The target was a helicase associated domain-containing protein from Streptomyces erythrochromogenes.

Target sequence: MNGRKRHLPRPPGETPAERRAALWDRNLGIAARYAAEHGHLHVPTGCIAEGLRLDAWLYRQRRAWRNGQLTPRQQAALTELGVAVEAPSASMQVPAAGDPG

Starting nanobody, numbered sequentially along the chain: QVQLVESGGSLVQPGGSLRLSCAASGRTVSSGTFGWFRQAPGKEREFVAAIISIGDRTNYADSAKGRFTLSRDNTKNTVYLQMNSLKPDDTAVYYCAAMRRLVNFRDEESYDYWGQGTQVTVSS

Backbone model:
Amino acid sequence: MNGRKRHLPRPPGETPAERRAALWDRNLGIAARYAAEHGHLHVPTGCIAEGLRLDAWLYRQRRAWRNGQLTPRQQAALTELGVAVEAPSASMQVPAAGDPG
Amino acid sequence: QVQLVESGGSLVQPGGSLRLSCAASGRTVSSGTFGWFRQAPGKEREFVAAIISIGDRTNYADSAKGRFTLSRDNTKNTVYLQMNSLKPDDTAVYYCAAMRRLVNFRDEESYDYWGQGTQVTVSS
């Protein structure tokens, strides 16, 4: 145990799947707050919102969507925020995550 | 076909209150982004308030903060703008607008659907 570092214990009884779903919902909340604050979800490369690389998270959601890895609920939520899987068009493509590596 | 119909515009005295309604028809808009804009005589149409579906989060123009409250009733497919402490400067035609997915709710060009407007007049 690393003492007083920011290692918080898990809620009792939470499964790994429940934790992953909760983290996904938390990140969706960060995206929604960003959108409500700025009026849009055109996140600049490298953007960190509330500790989340929001640009990278959005990129990963588009990839997960294309790979059939999102539930219908997750797809609907992202669609509401303007995050959609698009046929590629260079001028309309959502920017990649902030790690352009 | 989506239609938005505003109602509730009226003549009121300064300090008064009004509630505007924006009823959607033609399809359900239980999701999506709704915005209110207003246009005073001789001025450009300006953003007033918006609500996004995720968490029903709202944003207000500075002129509206603390006085106006935007809410959504998904069972009636209706959005409400409660306007309190009205001032003569609030005199305008108020427009409801909607977009199916968020682009930029402050940008009137991002909205797909517009109502015809309802007149609010604040005069002593």
């Amino acid at each position: 145990m690393n003492g007083r570092k920011r290692h918080l214990p898990r809620p009792p009884g939470e499964t790994p799947a429940e934790r992953r779903a909760a983290l996904w919902d938390r990140n969706l909340g960060i995206a929604a707050r960003y959108a409500a604050e700025h009026g849009h979800l055109h996140v600049p490369t490298g953007c960190i919102a509330e500790g989340l690389r929001l640009d990278a998270w959005l990129y990963r959601q588009r990839r997960a969507w294309r790979n059939g890895q999102l539930t219908p609920r997750q797809q609907a939520a992202l669609t509401e925020l303007g995050v959609a899987v698009e046929a590629p068009s260079a001028s309309m493509q959502v920017p990649a995550a902030g790690d352009p590596g | 076909q989506v239609q938005l119909v505003e109602s509730g515009g009226s003549l009121v005295q300064p300090g008064g209150s009004l509630r505007l309604s924006c009823a959607a028809s033609g399809r359900t808009v239980s999701s999506g982004t709704f915005g209110w804009f207003r246009q005073a005589p001789g001025k450009e149409r300006e953003f007033v308030a918006a609500i996004i579906s995720i968490g029903d989060r709202t944003n207000y123009a500075d002129s509206a903060k603390g006085r106006f409250t935007l809410s959504r009733d998904n069972t009636k497919n209706t959005v409400y703008l409660q306007m309190n402490s009205l001032k003569p400067d609030d005199t305008a035609v108020y427009y409801c607008a909607a977009m199916r997915r968020l682009v930029n709710f402050r940008d009137e060009e991002s909205y797909d659907y517009w109502g015809q407007g309802t007149q609010v007049t604040v005069s002593s």

All the structures and binding effects here came from computation, and none was measured.

I52D, applied to the starting nanobody, yielded a far looser predicted binder. Ile52, in CDR2, had rested against the target's Ala32, and the mutant could not be placed reliably. A carboxylate probably fitted poorly against that nonpolar patch of helix.

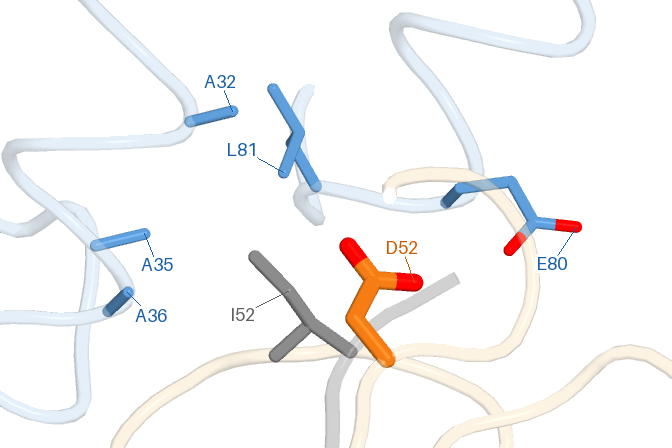
I52D, overlaid on the parent's pose near target Ala32, Ala35 and Ala36, with the old side chain gray, the new one orange and target residues blue. Throughout, dashed lines are the polar contacts of just the one model drawn; the text goes by what most predictions agree on, which may be fewer bonds.

The mutant carrying S31K/R101W was predicted to underperform the parent badly. Ser31 in CDR1 had only grazed the target's Glu80, while Arg101 in CDR3 lay against its Gly82. No dependable complex emerged, so we could not tell which larger side chain was responsible.

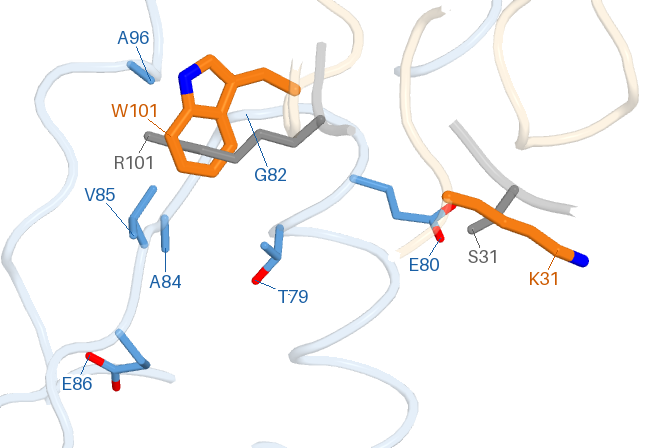
S31K/R101W with target Thr79, Glu80 and Gly82.

With R57A, predicted binding deteriorated. Arg57 in CDR2 had covered the target's Ala32, Arg33 and Ala36, despite sharing a positive charge with Arg33. Alanine removed that repulsion but hardly reached the two target alanines, and the lost packing apparently mattered more.

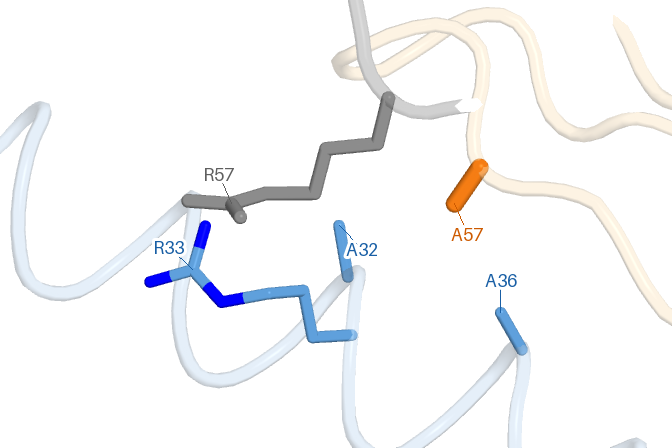
R57A with target Ala32, Arg33 and Ala36.

When G32L/I52L was introduced, the computed verdict was severe impairment. The binder's Gly32, in CDR1, had hydrogen-bonded through its backbone to the target's Glu80, whereas leucine there made no lasting contact. Leu52 sat on target Ala35 and Ala36 instead of Ala32, and the binder's Ile54 lost Ala32 too. Either change could have disturbed the fit.

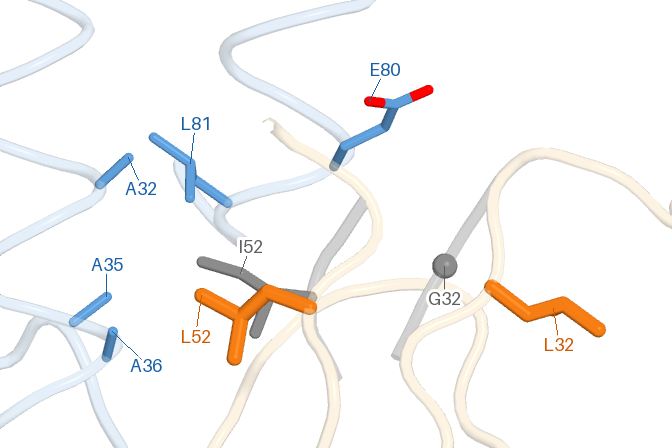
G32L/I52L with target Ala32, Ala35, Ala36 and Glu80.

S53R/F105L yielded a predicted binder about equivalent to the parent, which we kept. In CDR2, Arg53 replaced serine's hydrogen bond to the target's Glu80 with packing and a salt bridge. In CDR3, Leu105 preserved phenylalanine's contacts with target Ala36 and Gly39, backbone hydrogen bond included. The binder's Ile52 shifted from Ala32 to Ala35, and its Asn104 left the target's His40, so gains and losses may have cancelled.

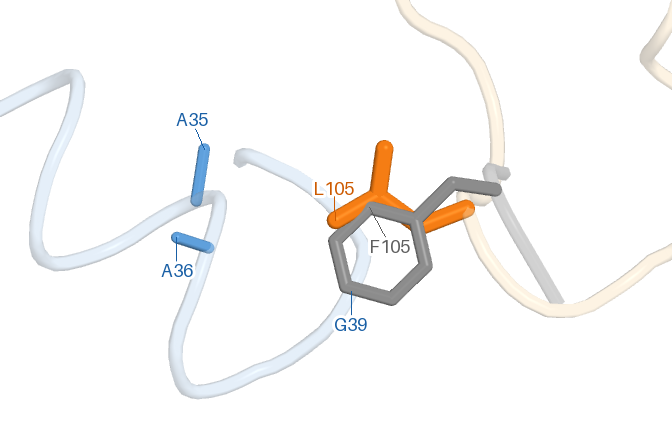
F105L with target Ala35, Ala36 and Gly39, the parent overlaid on the new pose.

A binder carrying L102M/F105N fell far behind the parent in predicted binding and had no credible placement. Leu102 in CDR3 had nestled against the target's His40 and Leu81, with a backbone hydrogen bond to Glu80, and Phe105 had covered Ala36 and Gly39. Flexible methionine and polar asparagine may have supported that loop less well.

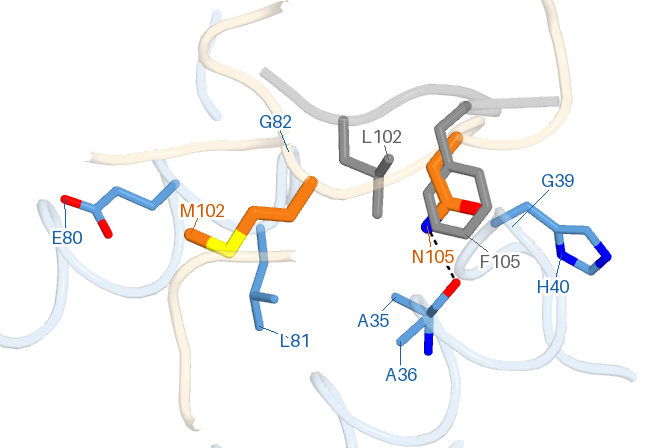
L102M/F105N with target Ala36, Gly39, His40 and Leu81.

With R57G/L102I, computed binding deteriorated sharply, and the pose was again uncertain. Glycine left no side chain to cover the target's Ala32, Arg33 and Ala36. Isoleucine branches closer to the backbone than leucine and may have fitted poorly against target His40 and Leu81, though the two effects were inseparable.

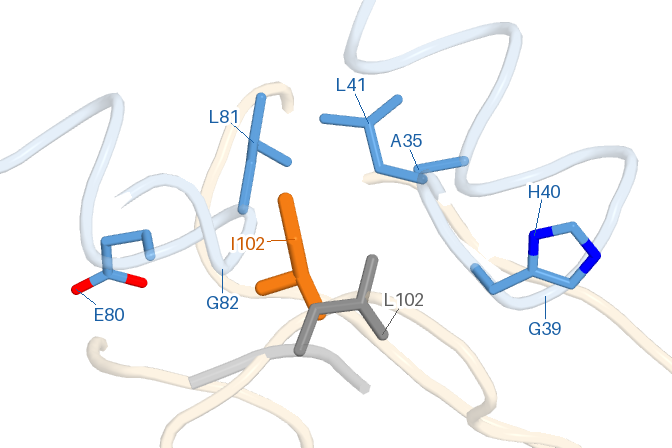
L102I, overlaid on the parent's pose, with target His40, Glu80 and Leu81.

When R57P/E108P went in, the predicted verdict was improvement, and this mutant became the parent. Pro57 kept arginine's packing against the target's Ala32, Arg33 and Ala36 without the charge repulsion. Position 108 in CDR3 made no persistent contact before or after. The binder's Ile52 moved from Ala32 to Ala35, and its Asn104 lost His40. Pro57 offered the clearer explanation, but either proline might have helped by stiffening its loop.

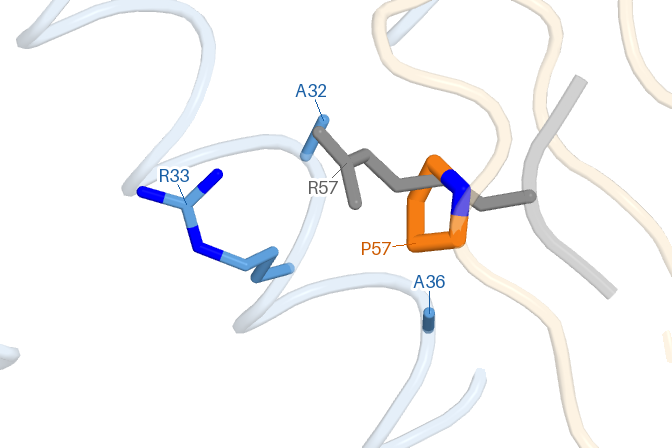
R57P with target Ala32, Arg33 and Ala36.

N59T/F105K, applied to that new parent, gave a much weaker predicted binder with no reliable pose. Asn59 in CDR2 had hydrogen-bonded to the backbone of the target's Ala36, which the shorter threonine might not reach. Lysine also put a charge where Phe105 had supplied nonpolar cover for Ala36 and Gly39.

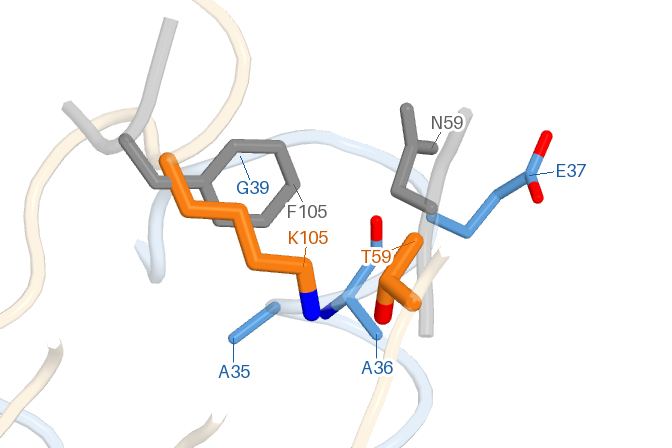
N59T/F105K with target Ala35, Ala36, Glu37 and Gly39.

The S53N/R100G mutant was expected to bind far less well than the parent. Asn53 still hydrogen-bonded to the target's Glu80. In CDR3, Arg100 had brushed target Thr79 and Glu80, and glycine brushed only Glu80. However, the binder's Gly32 lost its bond to Glu80 and its Leu102 came off His40, suggesting that one or both changes had unsettled neighbouring loops.

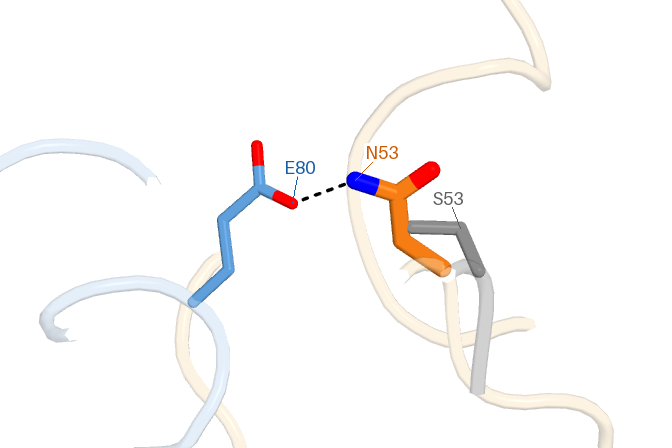
S53N with target Glu80.

With R100P, predicted binding improved, and the change was carried forward. Proline gave up arginine's slight touch on the target's Thr79 and only skimmed Glu80, so the contacts did not explain the gain. Its ring may have held CDR3 in a suitable shape.

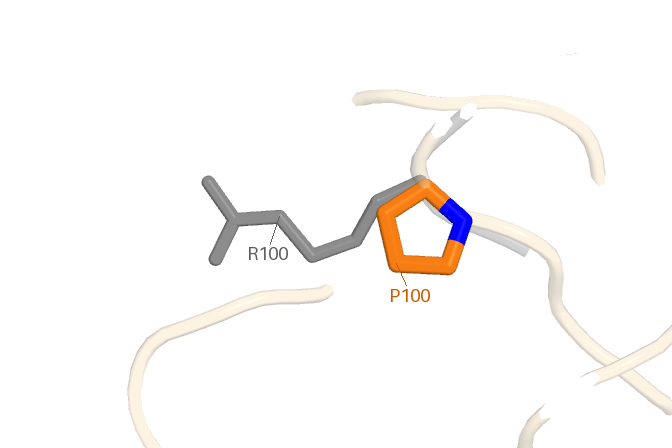
R100P, with no target residue near enough to draw.

When P57T/R101F was introduced, the model's verdict was heavy impairment. Thr57 kept the target's Arg33 but lost proline's packing on Ala32 and Ala36. The binder's Arg101 now lay against target Thr79, and phenylalanine did the same. The bond from binder Gly32 to Glu80 also disappeared, so the damage seemed to extend beyond the changed positions.

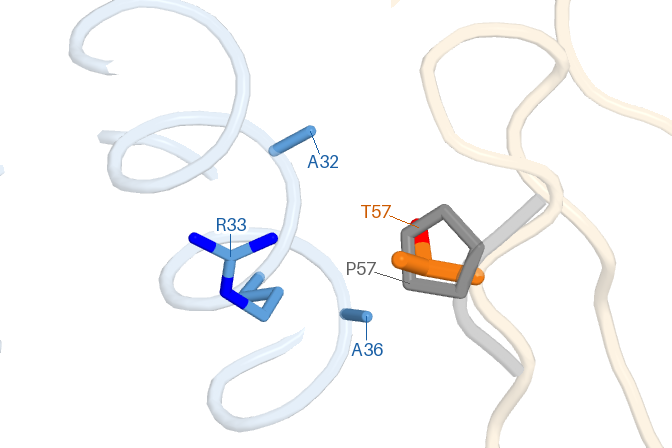
P57T with target Ala32, Arg33 and Ala36.

I54K/R101A yielded a far looser predicted binder, with no trustworthy complex. Ile54 in CDR2 had filled a largely nonpolar patch formed by the target's Leu28, Ala32, Ala77, Glu80 and Leu81. Burying lysine there would probably be costly, even beside Glu80, although alanine also removed the side chain that had met Thr79.

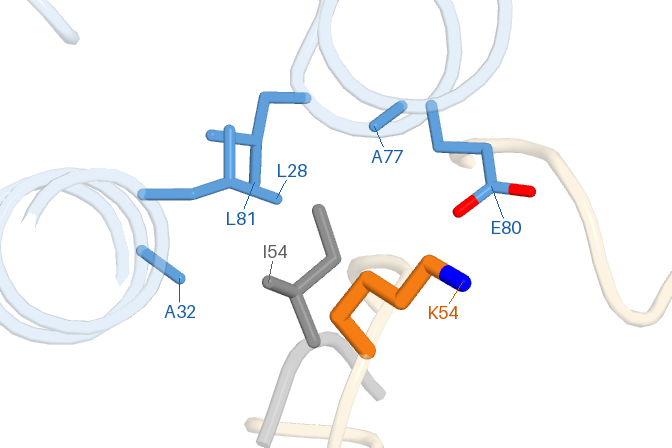
I54K with target Leu28, Ala32, Ala77, Glu80 and Leu81.

The binder carrying T58N/R101Q greatly underperformed the parent in the predictions and could not be positioned with confidence. Thr58 in CDR2 had scarcely met the target's Ala36, and Arg101 had leaned on Thr79. Such modest contacts did not account for so large a loss.

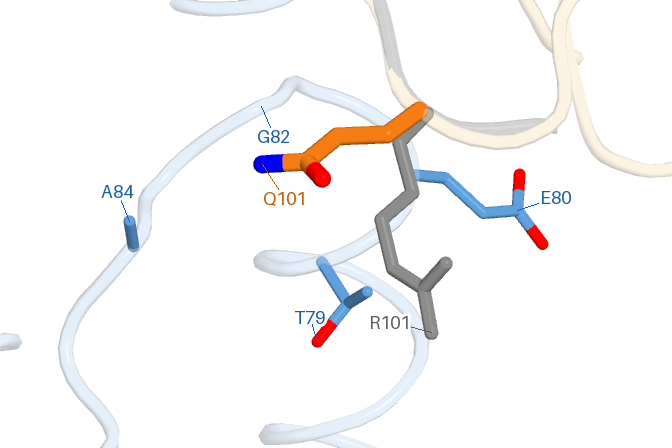
R101Q, overlaid on the parent's pose, with target Thr79, Glu80 and Gly82.

With R106F/D107Y, computed binding improved, and both CDR3 changes were kept. Arg106 had hydrogen-bonded to the backbone of the target's Glu37 and His38, whereas phenylalanine lay against His38 and Gly39. The binder's Asn59 gained a bond to the Glu37 backbone, and position 107 stayed out of steady contact. An aromatic ring plausibly suited this exposed helix end, though neither change was tested alone.

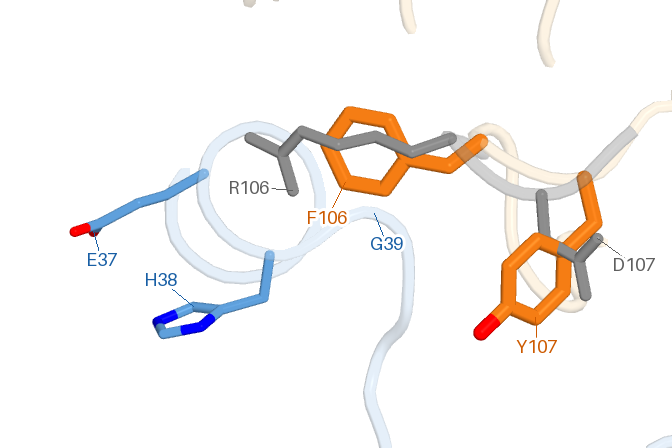
R106F/D107Y with target Glu37, His38 and Gly39.

When S53A/V103K was introduced, the predicted verdict was essentially no change, and the parent stayed. Ala53 lost serine's hydrogen bond and merely grazed the target's Glu80. In CDR3, Val103 had lightly touched target Gly39, His40 and His42, and lysine still brushed the first two. The serine's bond therefore looked dispensable, at least in this pairing.

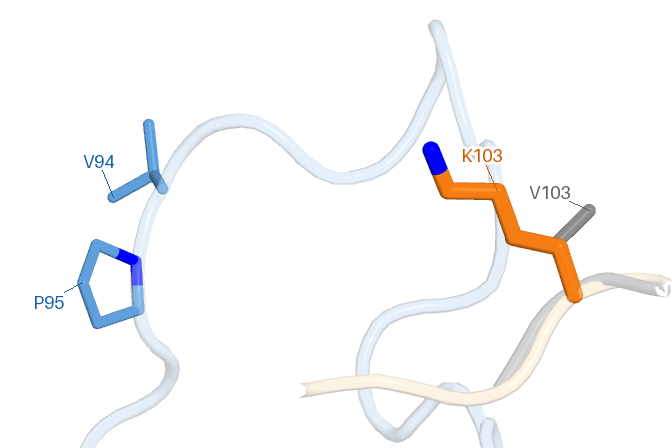
V103K with target Val94 and Pro95.

I52P/I54Q produced a much looser predicted binder without a convincing pose. Ile52 had been resting on the target's Ala35 and Ala36, and Ile54 in the patch around Leu28 and Leu81. Proline may have distorted CDR2, while glutamine brought a polar amide to a mostly nonpolar surface.

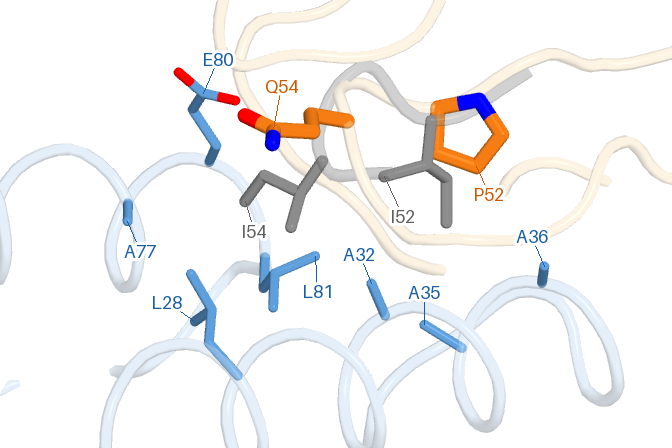
I52P/I54Q, overlaid on the parent's pose, with target Leu28, Ala32, Ala35, Ala36 and Leu81.

The best design overall carried R57P/R100P/R106F/D107Y/E108P. It had a confidently modelled interface and was predicted to bind far better than the starting nanobody.

Final sequence: QVQLVESGGSLVQPGGSLRLSCAASGRTVSSGTFGWFRQAPGKEREFVAAIISIGDPTNYADSAKGRFTLSRDNTKNTVYLQMNSLKPDDTAVYYCAAMPRLVNFFYPESYDYWGQGTQVTVSS

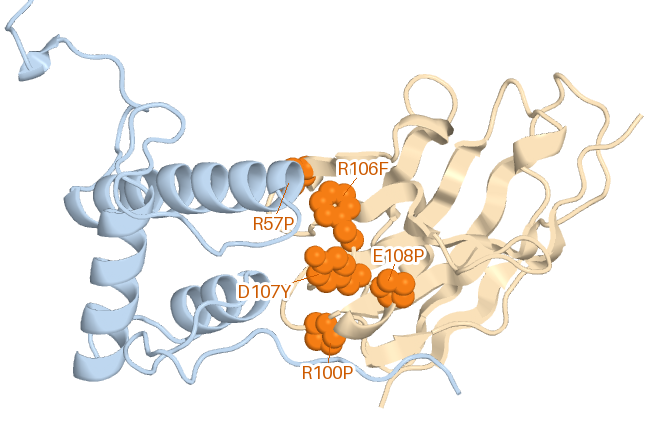
The whole final complex, with the target pale blue, the binder pale orange and the side chains that differ from the start as orange spheres.

So what did this target want? The predictions favored nonpolar side chains on its alanine-rich helical surface: the binder's Ile54 between target Leu28 and Leu81, Ile52 on Ala35 and Ala36, and Pro57 across Ala32, Arg33 and Ala36. From CDR3, they favored Leu102 against His40 and Leu81, phenylalanine or perhaps leucine at 105 over Ala36 and Gly39, and Phe106 beside His38, with proline at 100 possibly shaping the loop.

Hydrogen bonds involving backbone completed the interface, from the binder's Gly32 and Leu102 to target Glu80, from Phe105 to Gly39, and from Asn59 to Ala36 and Glu37. Binder positions 53 and 103 appeared more forgiving.

The predictions argued against polar or charged residues at binder positions 52, 54 and 105, losing the packing at 57, and replacing Gly32, Leu102 or Arg101. Most of those warnings came from paired changes, so the blame on any one position remained an inference.